Mutating a nanobody against a DUF1805 protein

The nanobody covered a surface where helices, loops and a strand meet on a DUF1805 domain-containing protein from Massilicoli timonensis. Several glutamates made the patch acidic, and among them lay a loop histidine and exposed phenylalanines.

Target sequence: MKTMQLHGEYFIAVTIRLPHNEIRLITCTHGILCTAQFSVSFTQEHRSQCVMAIVEQGDSFEELLESQIISCTAAAAAKGITVGMSGEEALFGMFS

Starting nanobody: EVQLVESGGGLVQAGGSLRLSCVASGIIVGNHTMAWYRQPPGNERDWVATIGRNYINYADSVKGRFTVSRDNAKNTLYLQMNSLEPEDTATYYCWDLRNRIWGQGTLVTVSS

Folding the sequences together gives this model.
């Protein structure tokens, strides 16, 4: 994992290498931008308390940032994060 | 088609003020997270400020001197620059985080 700086804020970019796949996510102290595949590893209770924005695929960090989010948790929605935002915009919505 | 057009740049003496505008079409400025960047001559683009619905932050070098704001009736993002210094000389760009596009830029020159 490594530090990523975007528009004046710091994030952590994480790659998880699997035998036939790679999973990428971008996180900060305020929430998580991840893929649909990764999001299913969270319990219902954890998701209800977590600020999370979800894209369909993330074959690169650029794709995570560029893609439109397809869903988000209730905690993210409370911060004004909505379907149709880019992943990058959703990350900044987490600071609200 | 989404378009961002910066204006308001020019020549100003140190200690002076300028207000830059970024007029948008194809989006509603108040609904997007937007940023200002600047590119000093011969250098890379540097982040200046970011504004979202409930979020504003500034680069340390401009805090207390620059203010970002927006006017939804005019669909315009502003950068008010006070107490300008020669180091603020740059081409200033606005950026739309949602559509990931730049404006064309407006040149600010601060003379001593």
């Amino acid at each position: 994992m490594k530090t990523m700086q975007l528009h004046g804020e710091y994030f952590i970019a994480v790659t998880i290498r699997l035998p036939h796949n790679e999973i990428r996510l971008i996180t900060c102290t305020h929430g998580i931008l991840c893929t649909a595949q990764f999001s299913v590893s969270f319990t219902q209770e954890h998701r209800s308390q977590c600020v999370m924005a979800i894209v369909e695929q993330g074959d690169s960090f650029e794709e995570l940032l560029e893609s439109q989010i397809i869903s988000c948790t209730a905690a993210a929605a409370a911060k004004g994060i909505t379907v149709g935002m880019s992943g990058e915009e959703a990350l900044f919505g987490m600071f609200s | 088609e989404v378009q961002l057009v910066e204006s308001g740049g020019g020549l100003v003496q140190a200690g002076g003020s300028l207000r830059l505008s970024c007029v948008a079409s194809g989006i509603i400025v108040g609904n997007h997270t937007m940023a200002w960047y600047r590119q000093p001559p011969g250098n890379e683009r540097d982040w200046v400020a970011t504004i979202g619905r409930n979020y504003i932050n500034y680069a340390d070098s401009v805090k207390g001197r620059f203010t970002v704001s927006r006017d939804n009736a005019k669909n315009t993002l502003y950068l008010q620059m006070n107490s300008l210094e020669p180091e603020d000389t740059a081409t200033y760009y606005c950026w739309d985080l949602r559509n990931r596009i730049w404006g064309q830029g407006t040149l600010v020159t601060v003379s001593s």

Residues are numbered sequentially along each chain, not by an antibody scheme. All structures and changes in binding were computed, and none was checked by experiment.

In the starting model, the binder's framework residues Tyr37 and Trp47 gathered with its Thr50, Trp95 and Leu97 around the target's His7. CDR2 lay across the target's Glu9, Phe92 and Phe95, while the CDR3 arginines faced its Glu66, Glu88 and Glu89. Each variant was made from the best binder so far, the template, and compared with it.

1. The complex bearing Y55M was predicted to be much looser than with the template. Tyr55, in CDR2, had hydrogen-bonded to the target's Glu9 and packed against that residue, Phe92 and Phe95. With methionine the binder could not be placed reliably. Methionine offers a hydrophobic surface but no good donor for a carboxylate, which may have been the problem. The template stayed.

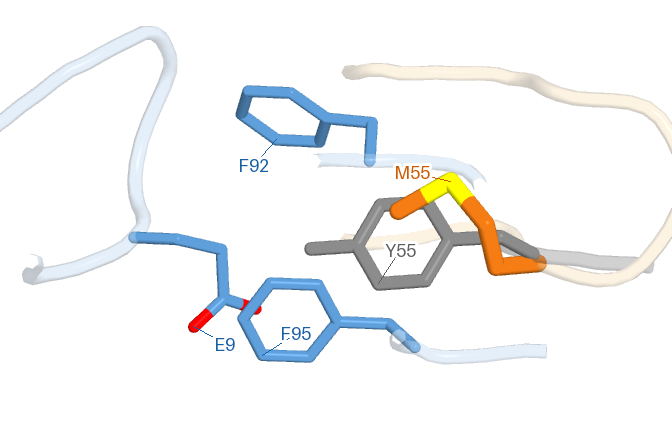
Y55M laid onto the template's pose beside the target's Glu9, Phe92 and Phe95, with the old side chain gray, the new one orange and the target's residues blue. In every panel, a dashed line is a polar contact in that particular model; the text counts only contacts that most of the models share.

2. If I had to sum up the prediction for N31H/R100N in a word, it would be worse. Asn31 in CDR1 had only grazed the target's Glu89, whereas Arg100 in CDR3 had packed against its Glu66 and formed a salt bridge with its Glu88. The variant had no dependable pose and was dropped. I suspected the loss of positive charge beside those acids, though neither mutation was tried alone.

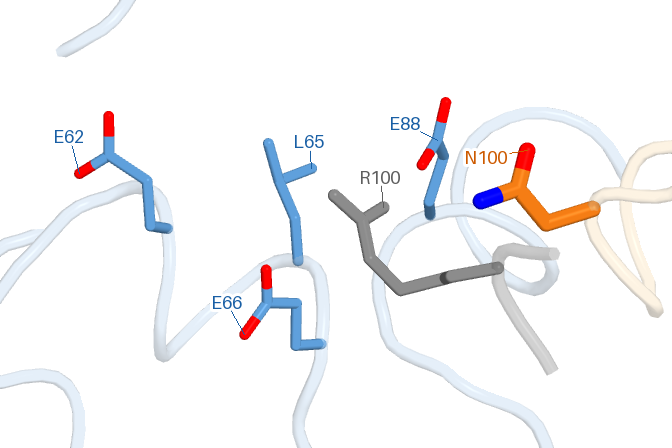
R100N with the target's Glu62, Leu65, Glu66 and Glu88.

3. Binding with Y55G/L97R was predicted to worsen greatly, so the template stood. Glycine removed the whole side chain that had reached the target's Glu9 and phenylalanines. Arginine put a long, charged group where CDR3's Leu97 had nestled against the target's His7 and Phe92, its backbone hydrogen-bonded to Ser86. Either change could explain why no convincing complex emerged.

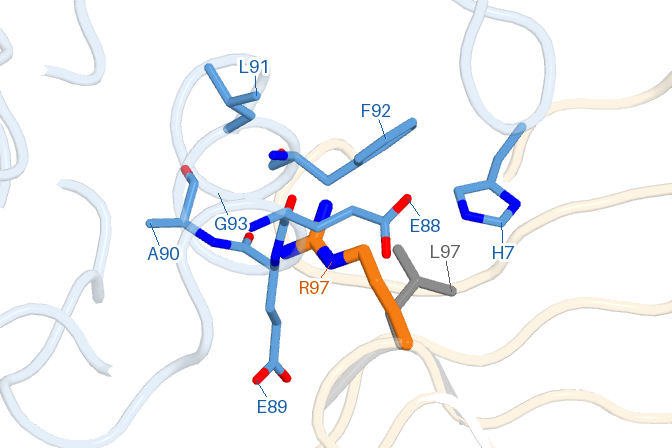
L97R laid onto the template's pose among target residues including His7, Glu88, Glu89 and Phe92.

4. The complex bearing H32Y was predicted to be about as tight as with the template, which was retained. His32 in CDR1 had only brushed the target's Glu89, and tyrosine made no lasting contact. The binder lost the backbone hydrogen bonds from Thr33 to the target's Glu89 and from Leu97 to its Ser86, while Leu97 gained packing against its Glu88. Those bonds were apparently dispensable here.

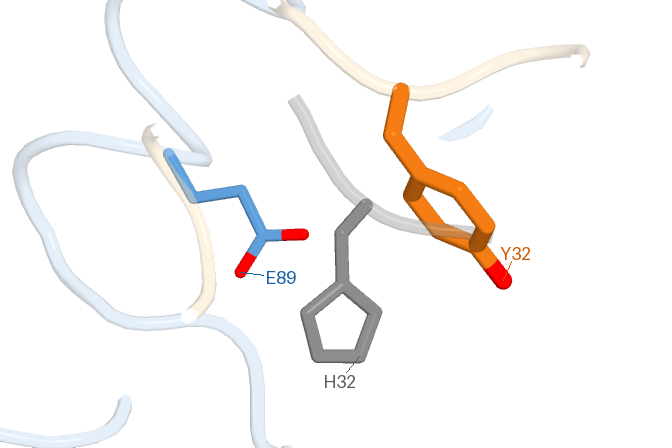
H32Y with the target's Glu89.

5. For H32V/L97G, the computed verdict was worse. Val32 stayed as marginal as the histidine had been. Gly97 gave up leucine's packing on the target's His7 and Phe92 and merely skimmed Ser86 and Glu89. The binder's Trp95 picked up contact with the target's Glu88, but its Thr33 lost the backbone bond to Glu89. An unfilled space at position 97 seemed the likelier cause, and the pair was discarded.

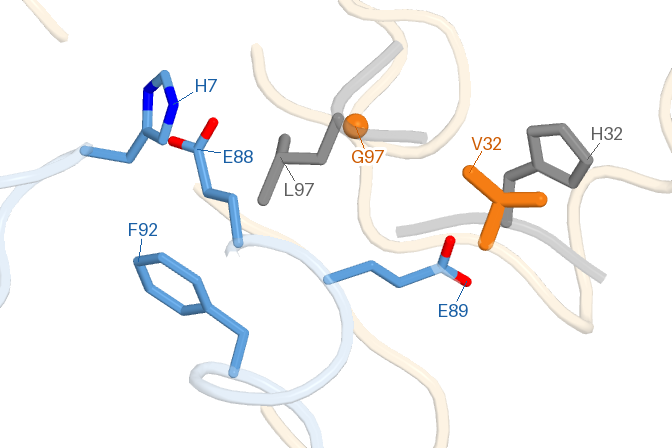
L97G and H32V with the target's His7, Glu88, Glu89 and Phe92.

6. Binding with R53V was predicted to improve. Arg53 in CDR2 had made only glancing contact with Gly80 in a target loop, and valine had no persistent partner at all. The contacts did not explain the gain, although a shorter, branched side chain might have steadied the binder's loop. This variant became the template.

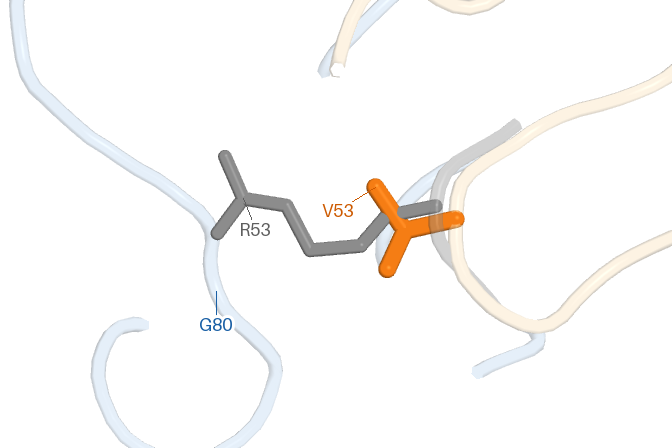
R53V with the target's Gly80.

7. The complex bearing Y55L/L97N was expected to be far looser than with the new template. Leucine at 55 could not replace tyrosine's hydrogen bond to the target's Glu9. Asparagine at 97 brought a polar amide where leucine now packed against the target's His7, Glu88, Glu89 and Phe92. No trustworthy pose was found, and the blame could not be divided. Neither mutation was kept.

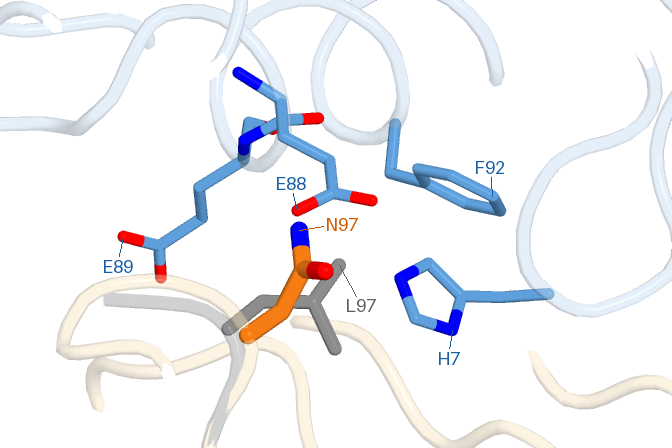
L97N laid onto the template's pose beside the target's His7, Glu88, Glu89 and Phe92.

8. Summed up briefly, the prediction for Y55R/L97V was much worse. Arginine could in principle have paired with the target's Glu9 in place of tyrosine's hydrogen bond, and valine was a shorter hydrophobe for leucine's place near the target's His7 and Phe92. On this template, however, the binder found no settled position, leaving no new contacts to explain the result. The template was unchanged.

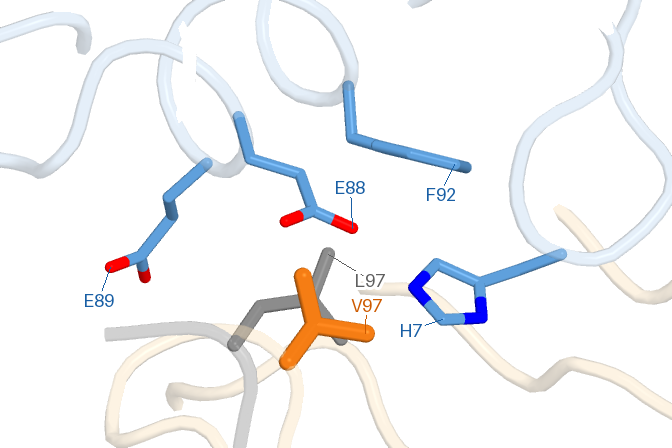
L97V with the target's His7, Glu88, Glu89 and Phe92.

9. Binding with Y55M, now alongside Val53, was predicted to worsen sharply, and the variant was set aside. As before, no reliable complex formed once the tyrosine spanning the target's Glu9, Phe92 and Phe95 was replaced. The nearby valine evidently did not compensate.

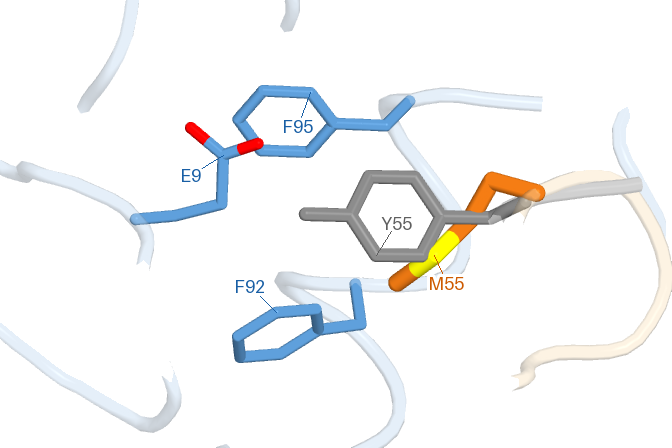
Y55M laid onto the template's pose beside the target's Glu9, Phe92 and Phe95.

10. The complex bearing T50N was modelled as much looser than with the template. Thr50 in CDR2 had hydrogen-bonded to the backbone of the target's His7 while packing against its Phe92. Asparagine can also form hydrogen bonds, but it is longer and lacks threonine's methyl group, so it may have suited this mixed site poorly. The pose became uncertain, and threonine stayed.

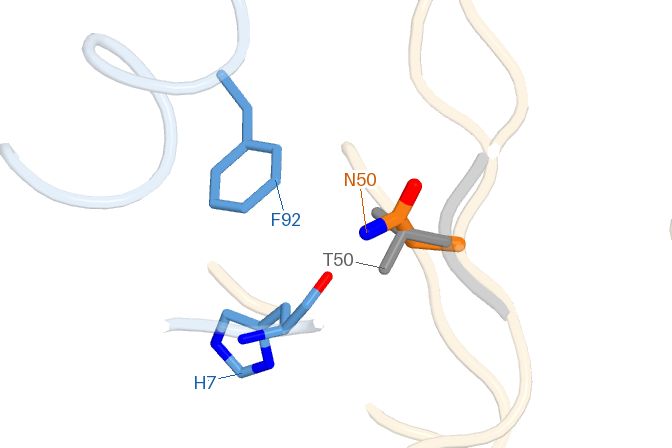
T50N laid onto the template's pose beside the target's His7 and Phe92.

11. In a word, A35T was predicted to be better. Ala35, at the end of CDR1, had scarcely reached the target's His7, and the larger threonine packed against it. The binder's Trp95 lost its own packing on that histidine, so the surroundings were rearranged as well as filled. A modest increase in size appeared to suit the site. Thr35 joined Val53 in the template.

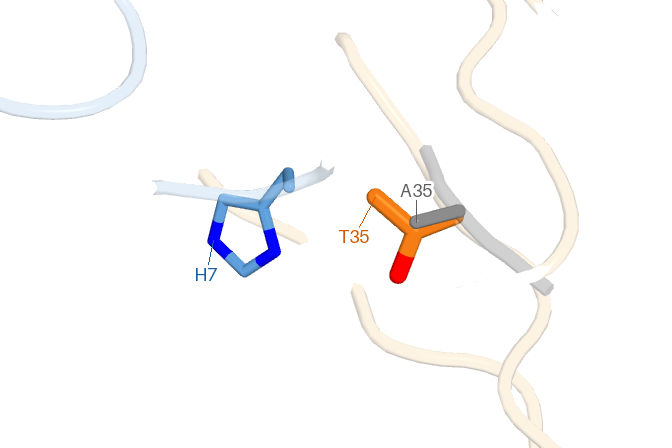
A35T with the target's His7.

12. Binding with Y55M on this updated template was predicted to worsen greatly. Tyrosine's bond to the target's Glu9 was again forfeited, and the complex could not be modelled with any assurance. The same result in three backgrounds suggested that hydrophobic bulk alone was not enough at position 55. The template was kept.

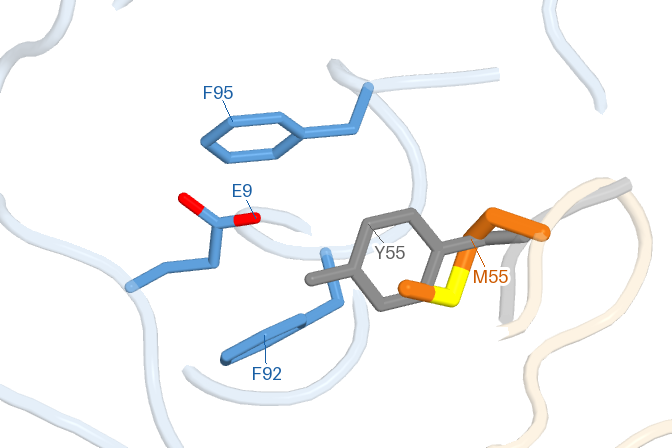
Y55M laid onto the template's pose beside the target's Glu9, Phe92 and Phe95.

13. The complex bearing T33S was predicted to be far looser than with the template. Thr33 in CDR1 had packed against the target's Glu89 and Phe92 and made a backbone hydrogen bond to Glu89. Serine kept the hydroxyl and removed only a methyl group, yet no credible pose remained. That methyl probably supplied packing or held the local conformation, and the mutation was rejected.

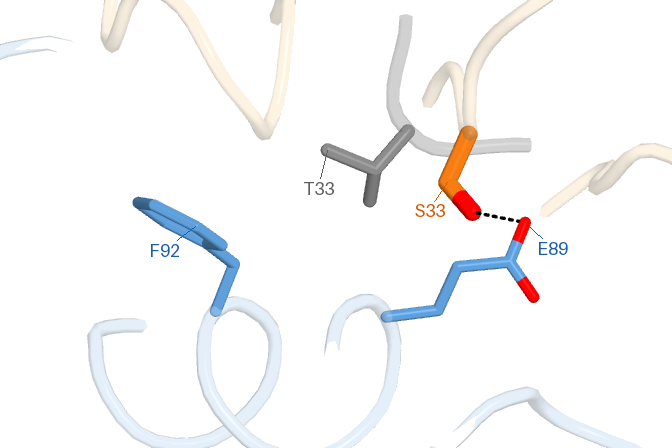
T33S with the target's Glu89 and Phe92.

14. My one-word summary of the prediction for T33F/L97V would be worse. Phe33 packed against the target's Phe92 and Gly93 but lost threonine's hold on Glu89. Val97 kept the target's Glu88 and Glu89 while releasing His7, Phe92 and Ser86. Elsewhere, the binder's Trp95 bonded to and packed on the target's His7, Arg100 gained a salt bridge to its Glu66, and Arg98 left its Met85. The bulky ring may have been a poor fit, but it was not tested alone. The template stood.

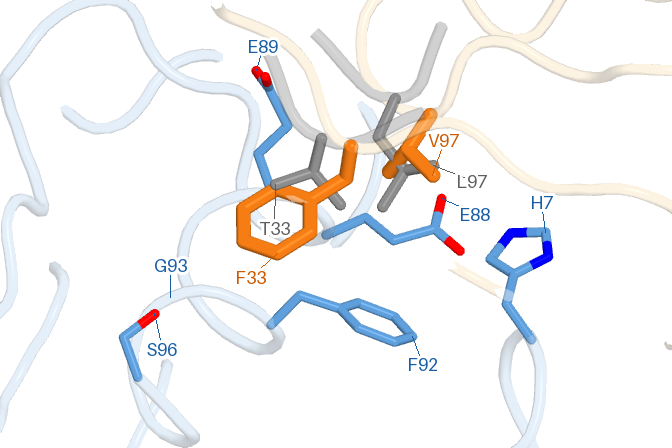
T33F and L97V with target residues including His7, Glu88, Glu89, Phe92 and Gly93.

15. Binding with H32S/T35N was expected to worsen, and the pair was not adopted. Ser32 made no steady contact, while Asn35 still packed on the target's His7, which the binder's Trp95 also engaged again. However, the binder's Thr33 came away from the target's Glu89, and its Leu97 lost the backbone bond to Ser86. Since H32Y had shed the same backbone bonds at no evident cost, the lost Thr33 packing or the amide at 35 seemed more plausible causes.

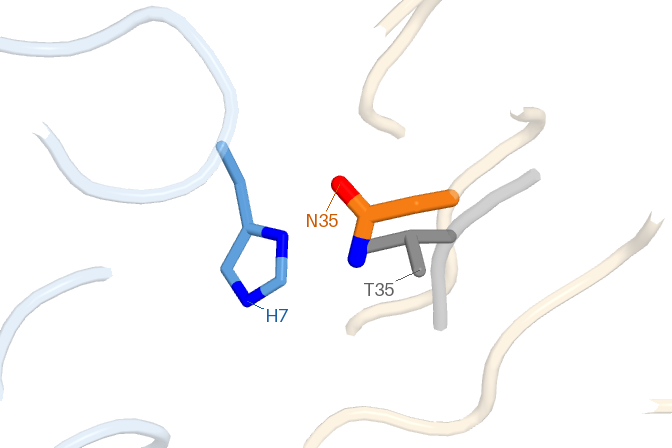
T35N with the target's His7.

16. The complex bearing R98G/R100E was computed to be much looser than with the template. Arg98 in CDR3 had packed against the target's Met85 and formed a salt bridge with its Glu89, and Arg100 had paired with its Glu88. The variant deleted one positive charge and reversed the other in front of an acidic surface. Lost attraction and added repulsion probably explained the absence of a well-defined pose. Both arginines were retained.

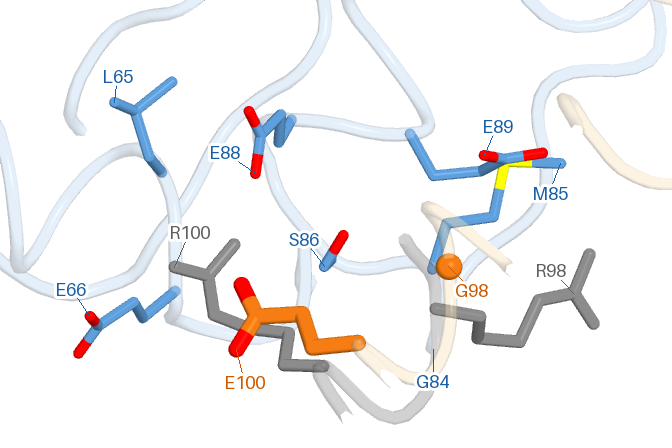
R98G and R100E with target residues including Met85, Glu66, Glu88 and Glu89.

17. For L97P/R98P, the predicted verdict was far worse. The pair replaced the leucine lying against the target's His7 and Phe92 and the arginine paired with its Glu89. Consecutive prolines also remove backbone donors and restrict a loop's shape, so CDR3 may have been distorted. The binder could not be docked convincingly, and the template remained.

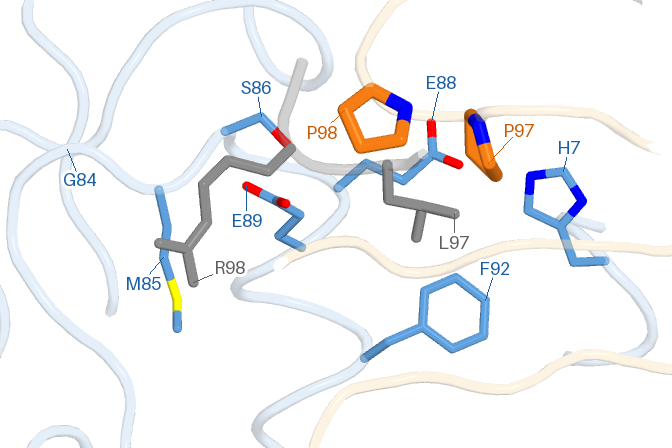
L97P and R98P with target residues including His7, Ser86, Glu88, Glu89 and Phe92.

18. Binding with Y55R/L97V, now in the presence of Thr35, was predicted to improve greatly. Arg55 preserved tyrosine's packing on the target's Glu9, Phe92 and Phe95, reached Ser96, and formed a salt bridge with Glu9. Val97 packed only on the target's Glu88 and Glu89. The binder's Thr33 added a hydrogen bond to Glu89, and its Thr50 bonded to and packed on the target's His7 as its Thr35 and Tyr37 withdrew. The salt bridge was an attractive explanation, but neither mutation was isolated. This pair had fared very badly in variant 8, which differed only in having Ala35, and the contacts did not explain the reversal, since Thr35 no longer packed on His7. The variant became the template.

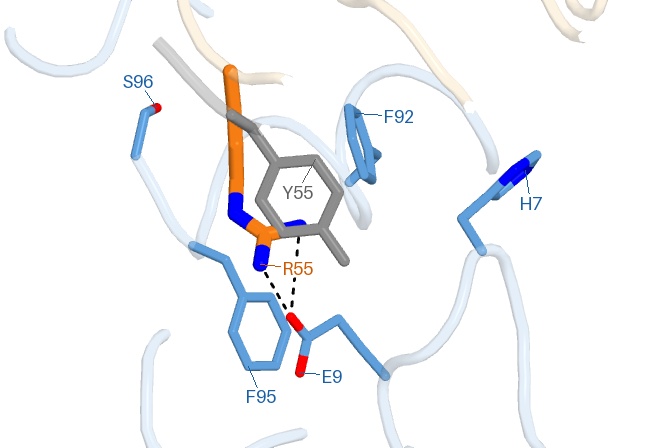
Y55R with the target's His7, Glu9, Phe92, Phe95 and Ser96.

This last variant, A35T/R53V/Y55R/L97V, was the best overall. It had a confidently modelled interface and was predicted to bind far better than the starting nanobody.

Final nanobody: EVQLVESGGGLVQAGGSLRLSCVASGIIVGNHTMTWYRQPPGNERDWVATIGVNRINYADSVKGRFTVSRDNAKNTLYLQMNSLEPEDTATYYCWDVRNRIWGQGTLVTVSS

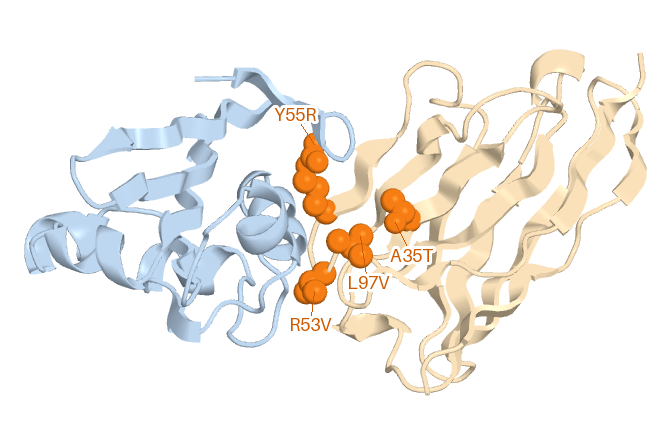
The whole final complex, with the target pale blue, the binder pale orange and the side chains that differ from the start as orange spheres.

The predictions favored a binder that met the target's glutamates with positive charge while covering its His7 and Phe92. Binder Arg98 faced Glu89, and Arg100 faced Glu66 and Glu88. Position 55 did best with a large side chain able both to lie across the target's phenylalanines and to bond to its Glu9. Tyrosine served, as did arginine when accompanied by Val97 and Thr35.

Threonine was preferred at binder positions 33 and 50, where it combined hydrogen bonding to the target's Glu89 or His7 with packing on its Phe92. The binder's Trp47 and Asn57 completed the surroundings of His7 but were never varied. Position 97 favored an aliphatic side chain, leucine or valine according to context. Thr35 and Val53 each helped, although neither held a steady contact in the final model.

The predictions argued against a purely hydrophobic residue or glycine at 55, serine at 33 and asparagine at 50. Variants that removed the CDR3 arginines, or put glycine, proline or a polar residue at 97, also fared poorly, though always with a second mutation present. Such judgments depended on the background, since a single change elsewhere reversed the predicted effect of one pair.